# Tuning a nanobody against a glutaredoxin domain-containing protein

The target is a glutaredoxin domain-containing protein from Bacillales.

Target sequence: MKLYTKTICPKCLWVKSELENAGLAADLVNIDHDEEAKQAIVNAGFLSVPVLEADGKMIGDVKEIVSHIELIAQ

Starting nanobody, numbered sequentially rather than by an antibody scheme: QVQLVESGGGLVQAGGSLRLSCAASGFILNIIHEGWYRQAPGKQRELVAAIFSDGFTLYADFVEGRFTISRGNAKNTVYLQMNSLSVEDTAVYYCATLTLIGPDIVKHYWGQGTQVTVSS

All structures and binding changes described here are computational predictions, not experimental observations.

## 1. Leucine in place of Val106

The nanobody's Val106, in CDR3, rests against target Leu13. Is a variant with leucine here expected to bind worse?

No, about equally, so the starting design remains the current lead. Leucine reaches target Lys16 and Ser17 as well as Leu13, but the nanobody's Tyr37 and Gln44 lose their hydrogen bonds to the target. The gains and losses may cancel.

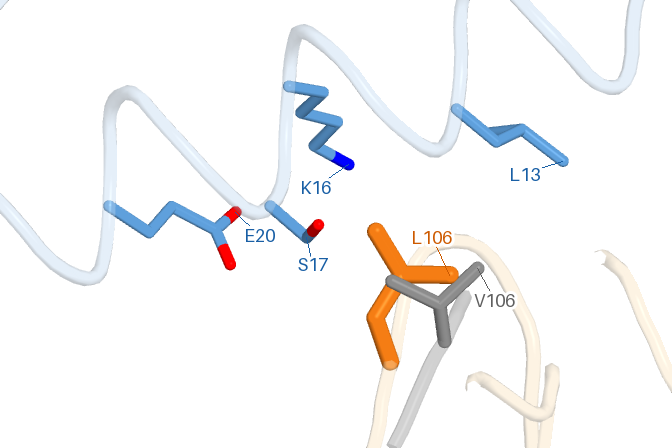
Leucine (orange) in place of Val106 (gray), with target Leu13, Lys16, Ser17 and Glu20 (blue). Dashes in these pictures mark polar contacts in a single prediction; some don't hold up in repeat predictions, and the text doesn't count them.

## 2. Valine in place of Leu58

Leu58 in CDR2 touches target Trp14, Val62 and Lys63. Does valine improve or worsen predicted binding?

It improves it, and this variant becomes the current lead. Valine keeps Trp14 and Lys63 but gives up Val62, while the nanobody's Leu98 leaves target Ser17. Lost contacts do not explain a gain, though the shorter side chain may fit more comfortably.

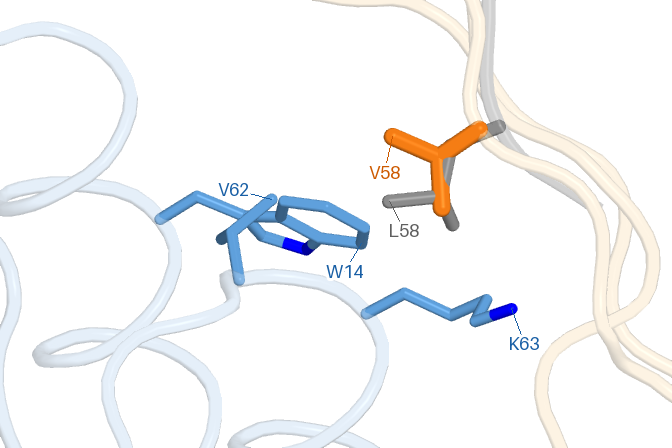
Valine in place of Leu58, with target Trp14, Val62 and Lys63.

## 3. Tryptophan in place of Phe52

Phe52 in CDR2 lies against Pro10, Lys11 and Trp14 on a target helix. With tryptophan here, does the nanobody gain or lose modelled affinity?

It loses a great deal, and Phe52 stays. No reliable bound structure emerges, so the new contacts are unknown. The larger double ring may overfill a space that suits phenylalanine.

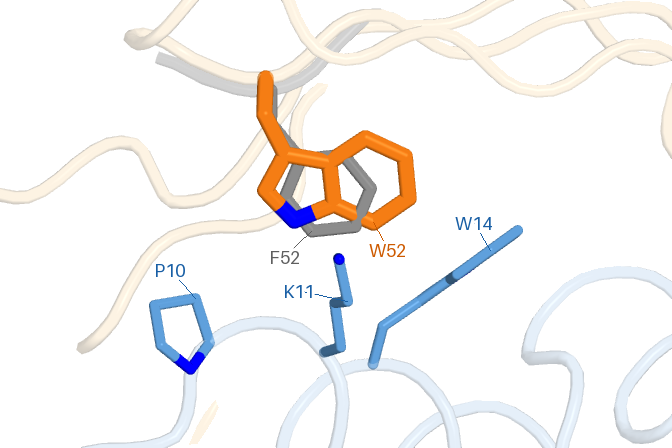
Tryptophan in place of Phe52, with target Pro10, Lys11 and Trp14.

## 4. Aspartate in place of Phe56, isoleucine in place of Asp104

Phe56 in CDR2 contacts target Lys11 and Val62, while the backbone of Asp104 in CDR3 hydrogen-bonds to target Lys16. Is this double variant predicted to bind worse?

Yes, far worse, and both replacements are dropped. The complex is too uncertain to interpret. Losing an aromatic surface at 56 could hurt, as could losing a negative charge near Lys16, but the effects cannot be separated.

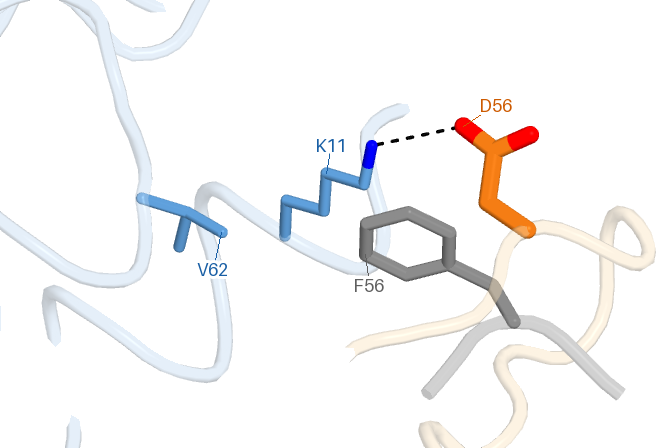
Aspartate in place of Phe56, with target Lys11 and Val62.

## 5. Leucine in place of Ile32, aspartate in place of His108

Ile32 in CDR1 touches target Pro10, and His108 in CDR3 hydrogen-bonds to target Asn21. Do these replacements improve or worsen computed binding?

They worsen it sharply, so the current lead stands. The variant cannot be placed on the target with confidence. Aspartate might be repelled by nearby target Glu18, although leucine could also be responsible.

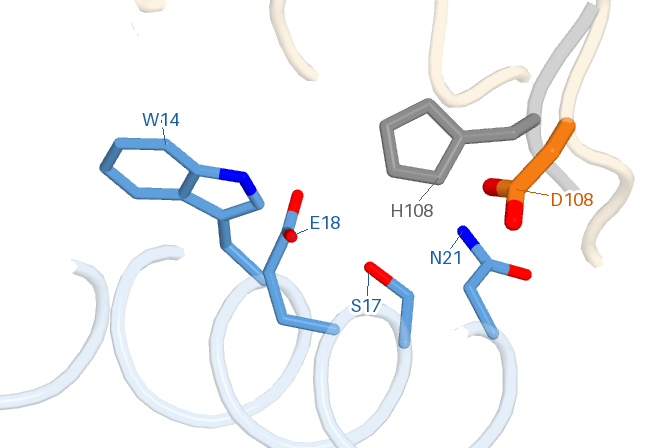
Aspartate in place of His108, overlaid on the earlier design's pose, with target Trp14, Ser17, Glu18 and Asn21.

## 6. Serine in place of Phe52

The nanobody's Phe52 covers target Pro10, Lys11 and Trp14. Does a serine variant gain or lose predicted affinity against the current lead?

It loses heavily and is discarded. There is no trustworthy complex to inspect, but small, polar serine probably cannot supply the nonpolar surface that the ring offers these residues.

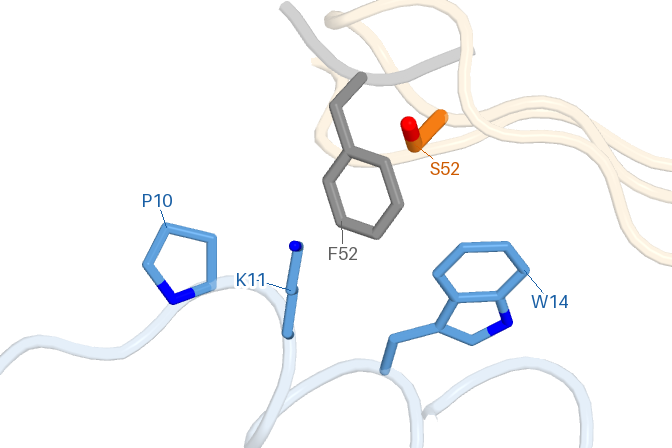
Serine in place of Phe52, with target Pro10, Lys11 and Trp14.

## 7. Methionine in place of His33, glutamate in place of Asp104

His33 in CDR1 both presses against and hydrogen-bonds to target Trp14, and the nanobody's Asp104 bonds through its backbone to target Lys16. Should we expect this variant to bind worse?

No, it is predicted to bind better, and both replacements enter the current lead. Methionine still touches Trp14 without the hydrogen bond, and glutamate keeps the backbone bond and the negative charge. Flexible, nonpolar methionine may fit the tryptophan ring well, but neither replacement can be credited alone.

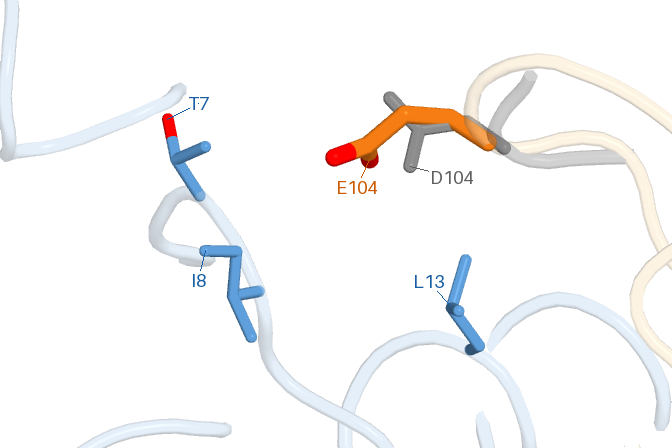
Glutamate in place of Asp104, with target Thr7, Ile8 and Leu13.

## 8. Asparagine in place of Phe52

In the current lead, Phe52 still meets target Pro10, Lys11 and Trp14. Can you tell whether asparagine improves or worsens modelled binding?

It worsens it greatly, and phenylalanine is retained. No dependable binding arrangement is found. Like serine, the polar amide seems a poor substitute for a hydrophobic ring.

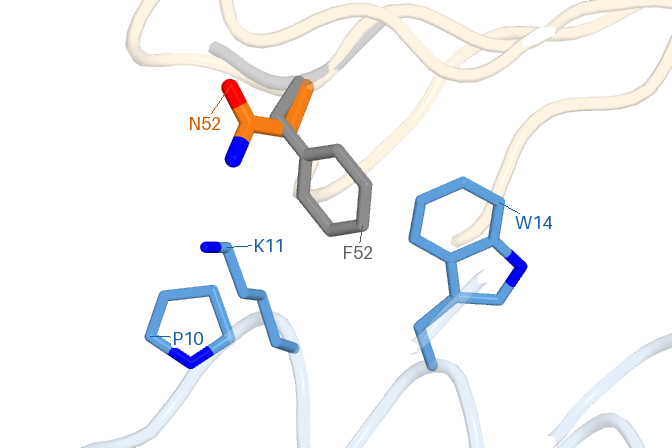
Asparagine in place of Phe52, with target Pro10, Lys11 and Trp14.

## 9. Arginine in place of His108

His108 in CDR3 forms a hydrogen bond with target Asn21. Does the arginine variant gain or lose computed affinity?

It gains affinity in the prediction and becomes the current lead. Arginine trades the Asn21 bond for a hydrogen bond to target Ser17 and a salt bridge with target Glu18, and the nanobody's Leu98 regains contact with Ser17. A positive charge on a side chain long enough to reach Glu18 is the likely benefit.

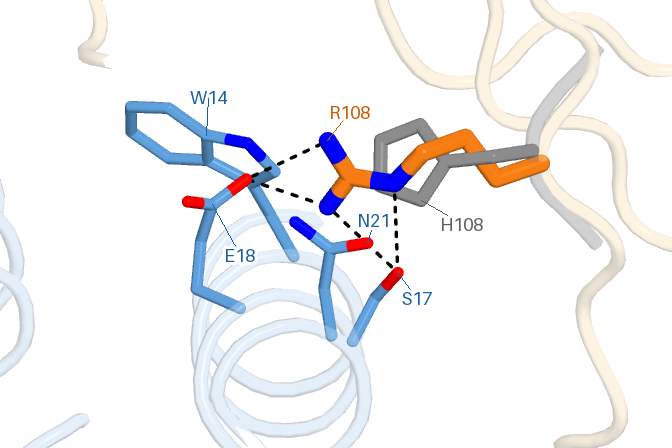
Arginine in place of His108, with target Trp14, Ser17, Glu18 and Asn21.

## 10. Leucine in place of Ile101, threonine in place of Val106

Within CDR3, Ile101 has no consistent target contact, while Val106 touches target Leu13. Is this variant likely to bind worse in the prediction?

No, about equally, and neither replacement is kept. Leu101 finds no steady partner either, and Thr106 preserves the Leu13 contact, probably because threonine has much the same branched shape as valine.

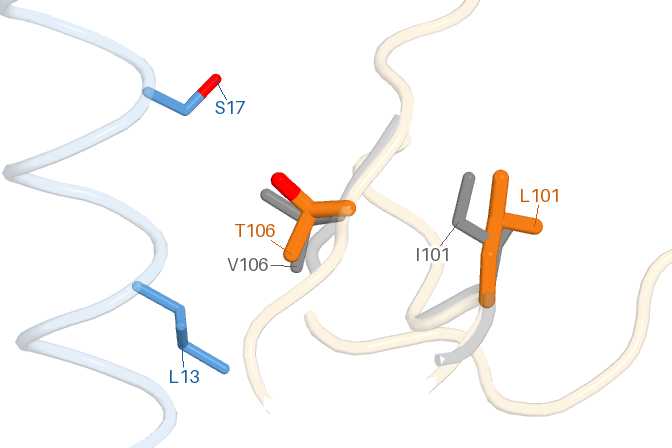
Threonine in place of Val106 and leucine in place of Ile101, with target Leu13 and Ser17.

## 11. Arginine in place of Glu34

Glu34 in CDR1 makes no lasting contact with the target. Does reversing its charge improve or worsen predicted binding?

Neither; it looks neutral, and Glu34 stays. Arginine also fails to engage the target, suggesting that charge matters little without a partner in reach.

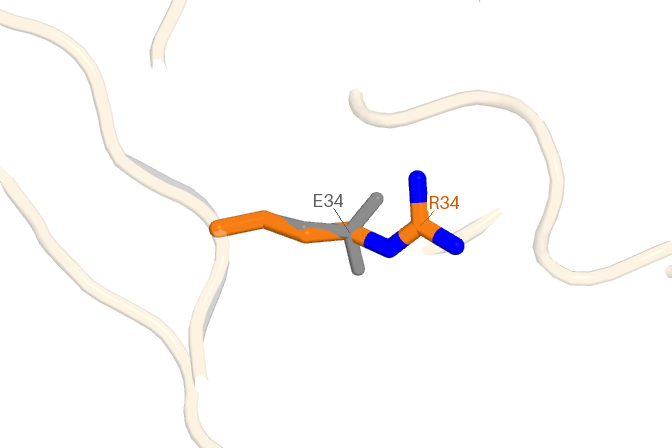
Arginine in place of Glu34, with no target residue close enough to draw.

## 12. Proline in place of Phe52

The ring of the nanobody's Phe52 sits against target Pro10, Lys11 and Trp14. Is the proline variant expected to gain or lose affinity?

It loses predicted affinity and is set aside. Proline keeps Lys11 and Trp14 but not Pro10. The nanobody's Asp54 now touches Pro10 and Lys11 and hydrogen-bonds to the Lys11 backbone, while its Phe56 loses target Lys11 and Val62. The small nonpolar ring appears to do part of phenylalanine's job while rearranging the loop.

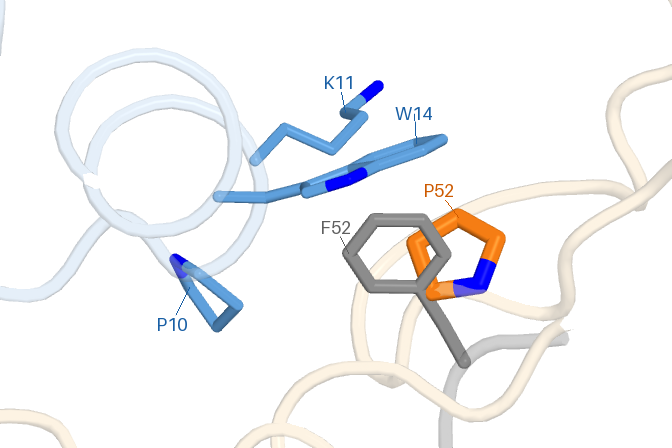
Proline in place of Phe52, with target Pro10, Lys11 and Trp14.

## 13. Isoleucine in place of Met33, tyrosine in place of Leu98

Met33 in CDR1 contacts target Trp14, and Leu98 in CDR3 contacts target Trp14 and Ser17. Is this variant modelled to bind worse?

Yes, worse, so the current lead is unchanged. Both positions keep their contacts, and Tyr98 adds packing against target Glu18 and hydrogen bonds to Trp14 and Glu18. The nanobody's Glu104 and Arg108 also pick up target Leu13 and Asn21, respectively. However, framework Tyr37 loses its hydrogen bonds to Trp14 and Glu18, and the nanobody's Ile32 leaves target Pro10. The new tyrosine may simply take over Tyr37's partners, though isoleucine could share the blame.

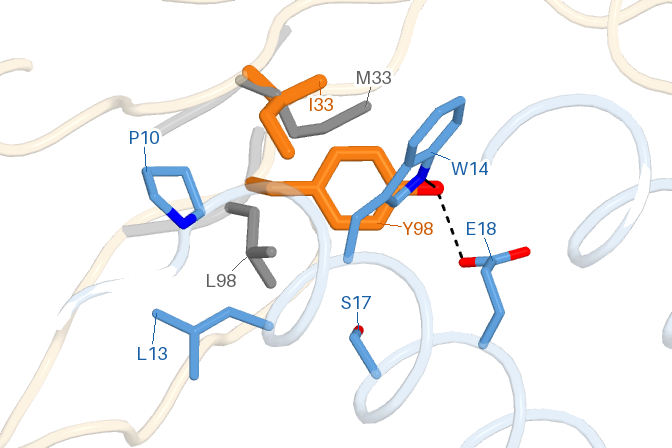
Tyrosine in place of Leu98 and isoleucine in place of Met33, with target Pro10, Leu13, Trp14, Ser17 and Glu18.

## 14. Glutamate in place of Tyr59

Tyr59 in CDR2 only grazes target Lys63. Does glutamate improve or worsen computed binding?

Neither, and the replacement is not carried forward. Glutamate's contact with Lys63 is just as marginal, so the opposite charges are probably not positioned to pair.

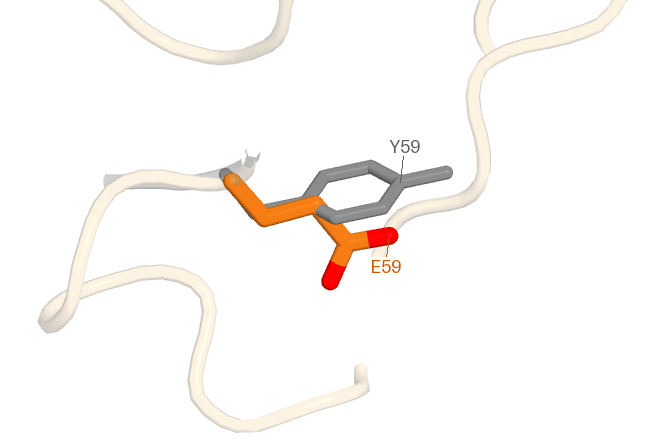
Glutamate in place of Tyr59, with no target residue near enough to show.

## 15. Valine in place of Ile32, histidine in place of Tyr59

The nanobody's Ile32 rests on target Pro10 and Leu13, and its Tyr59 brushes target Lys63. Does this variant gain or lose predicted affinity?

Neither; modelled affinity is conserved, and the current lead stands. Valine keeps Pro10 but loses Leu13, and histidine scarcely meets Lys63. The contact between position 32 and Leu13 seems dispensable.

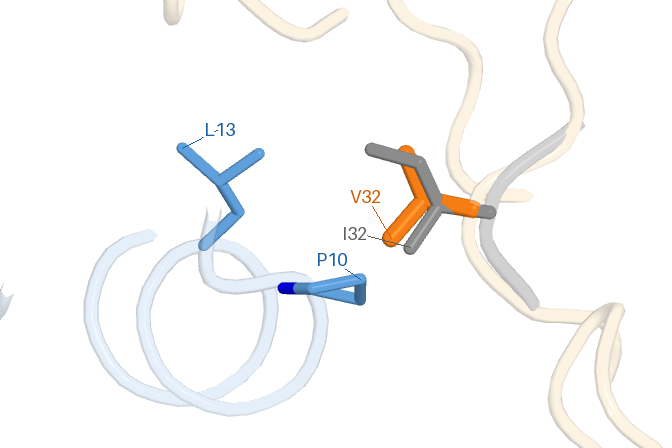
Valine in place of Ile32, with target Pro10 and Leu13.

## 16. Asparagine in place of Tyr59

The nanobody's Tyr59 has only a glancing contact with target Lys63. Is an asparagine variant expected to bind worse?

No, about equally, and tyrosine stays. Asparagine likewise just skims Lys63, which suggests that this side chain contributes little to the interface.

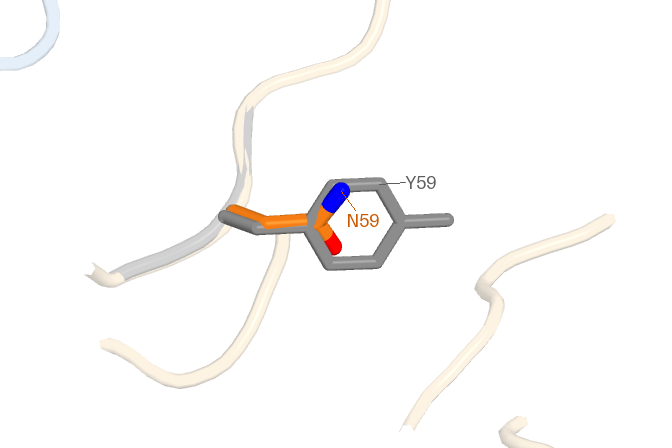
Asparagine in place of Tyr59, with no target residue within drawing range.

## What this target wants from a binder

The best design carries valine in place of Leu58, methionine in place of His33, glutamate in place of Asp104 and arginine in place of His108. It is predicted to bind far better than the starting nanobody, with a confidently modelled interface.

Final sequence: QVQLVESGGGLVQAGGSLRLSCAASGFILNIIMEGWYRQAPGKQRELVAAIFSDGFTVYADFVEGRFTISRGNAKNTVYLQMNSLSVEDTAVYYCATLTLIGPEIVKRYWGQGTQVTVSS

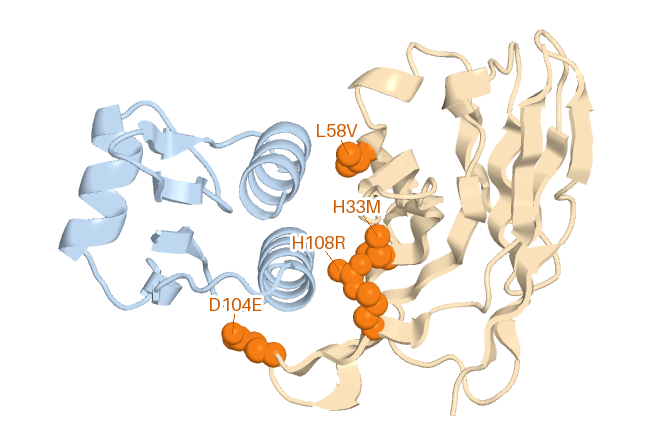
The whole final complex, with the target pale blue, the nanobody pale orange and the side chains that differ from the start as orange spheres.

The predictions favor a nonpolar cradle around target Trp14, built from the nanobody's Met33, Leu47, Ala50, Phe52, Val58 and Leu98. At 52, phenylalanine beats every alternative tried, and at 58, valine beats leucine. Methionine at 33 is supported only together with glutamate at 104. The nanobody's Ile32, Phe56 and Val106 extend the packing to target Pro10, Lys11, Leu13 and Val62.

Around that core, the favored design supplies matching polar partners. Its Arg108 pairs with target Glu18 and Ser17, its Tyr37 hydrogen-bonds to target Trp14 and Glu18, and its Asp61 forms a salt bridge with target Lys63. Of these three, only position 108 is tested directly.

The predictions argue against bulkier, small polar or proline residues at nanobody position 52. They also disfavor three combinations: Asp56 with Ile104, Leu32 with Asp108, and Ile33 with Tyr98. The replacements tried at 34, 59, 101 and 106 make little difference, and extra contacts bring no predicted gain in the variants that lose Tyr37's hydrogen bonds.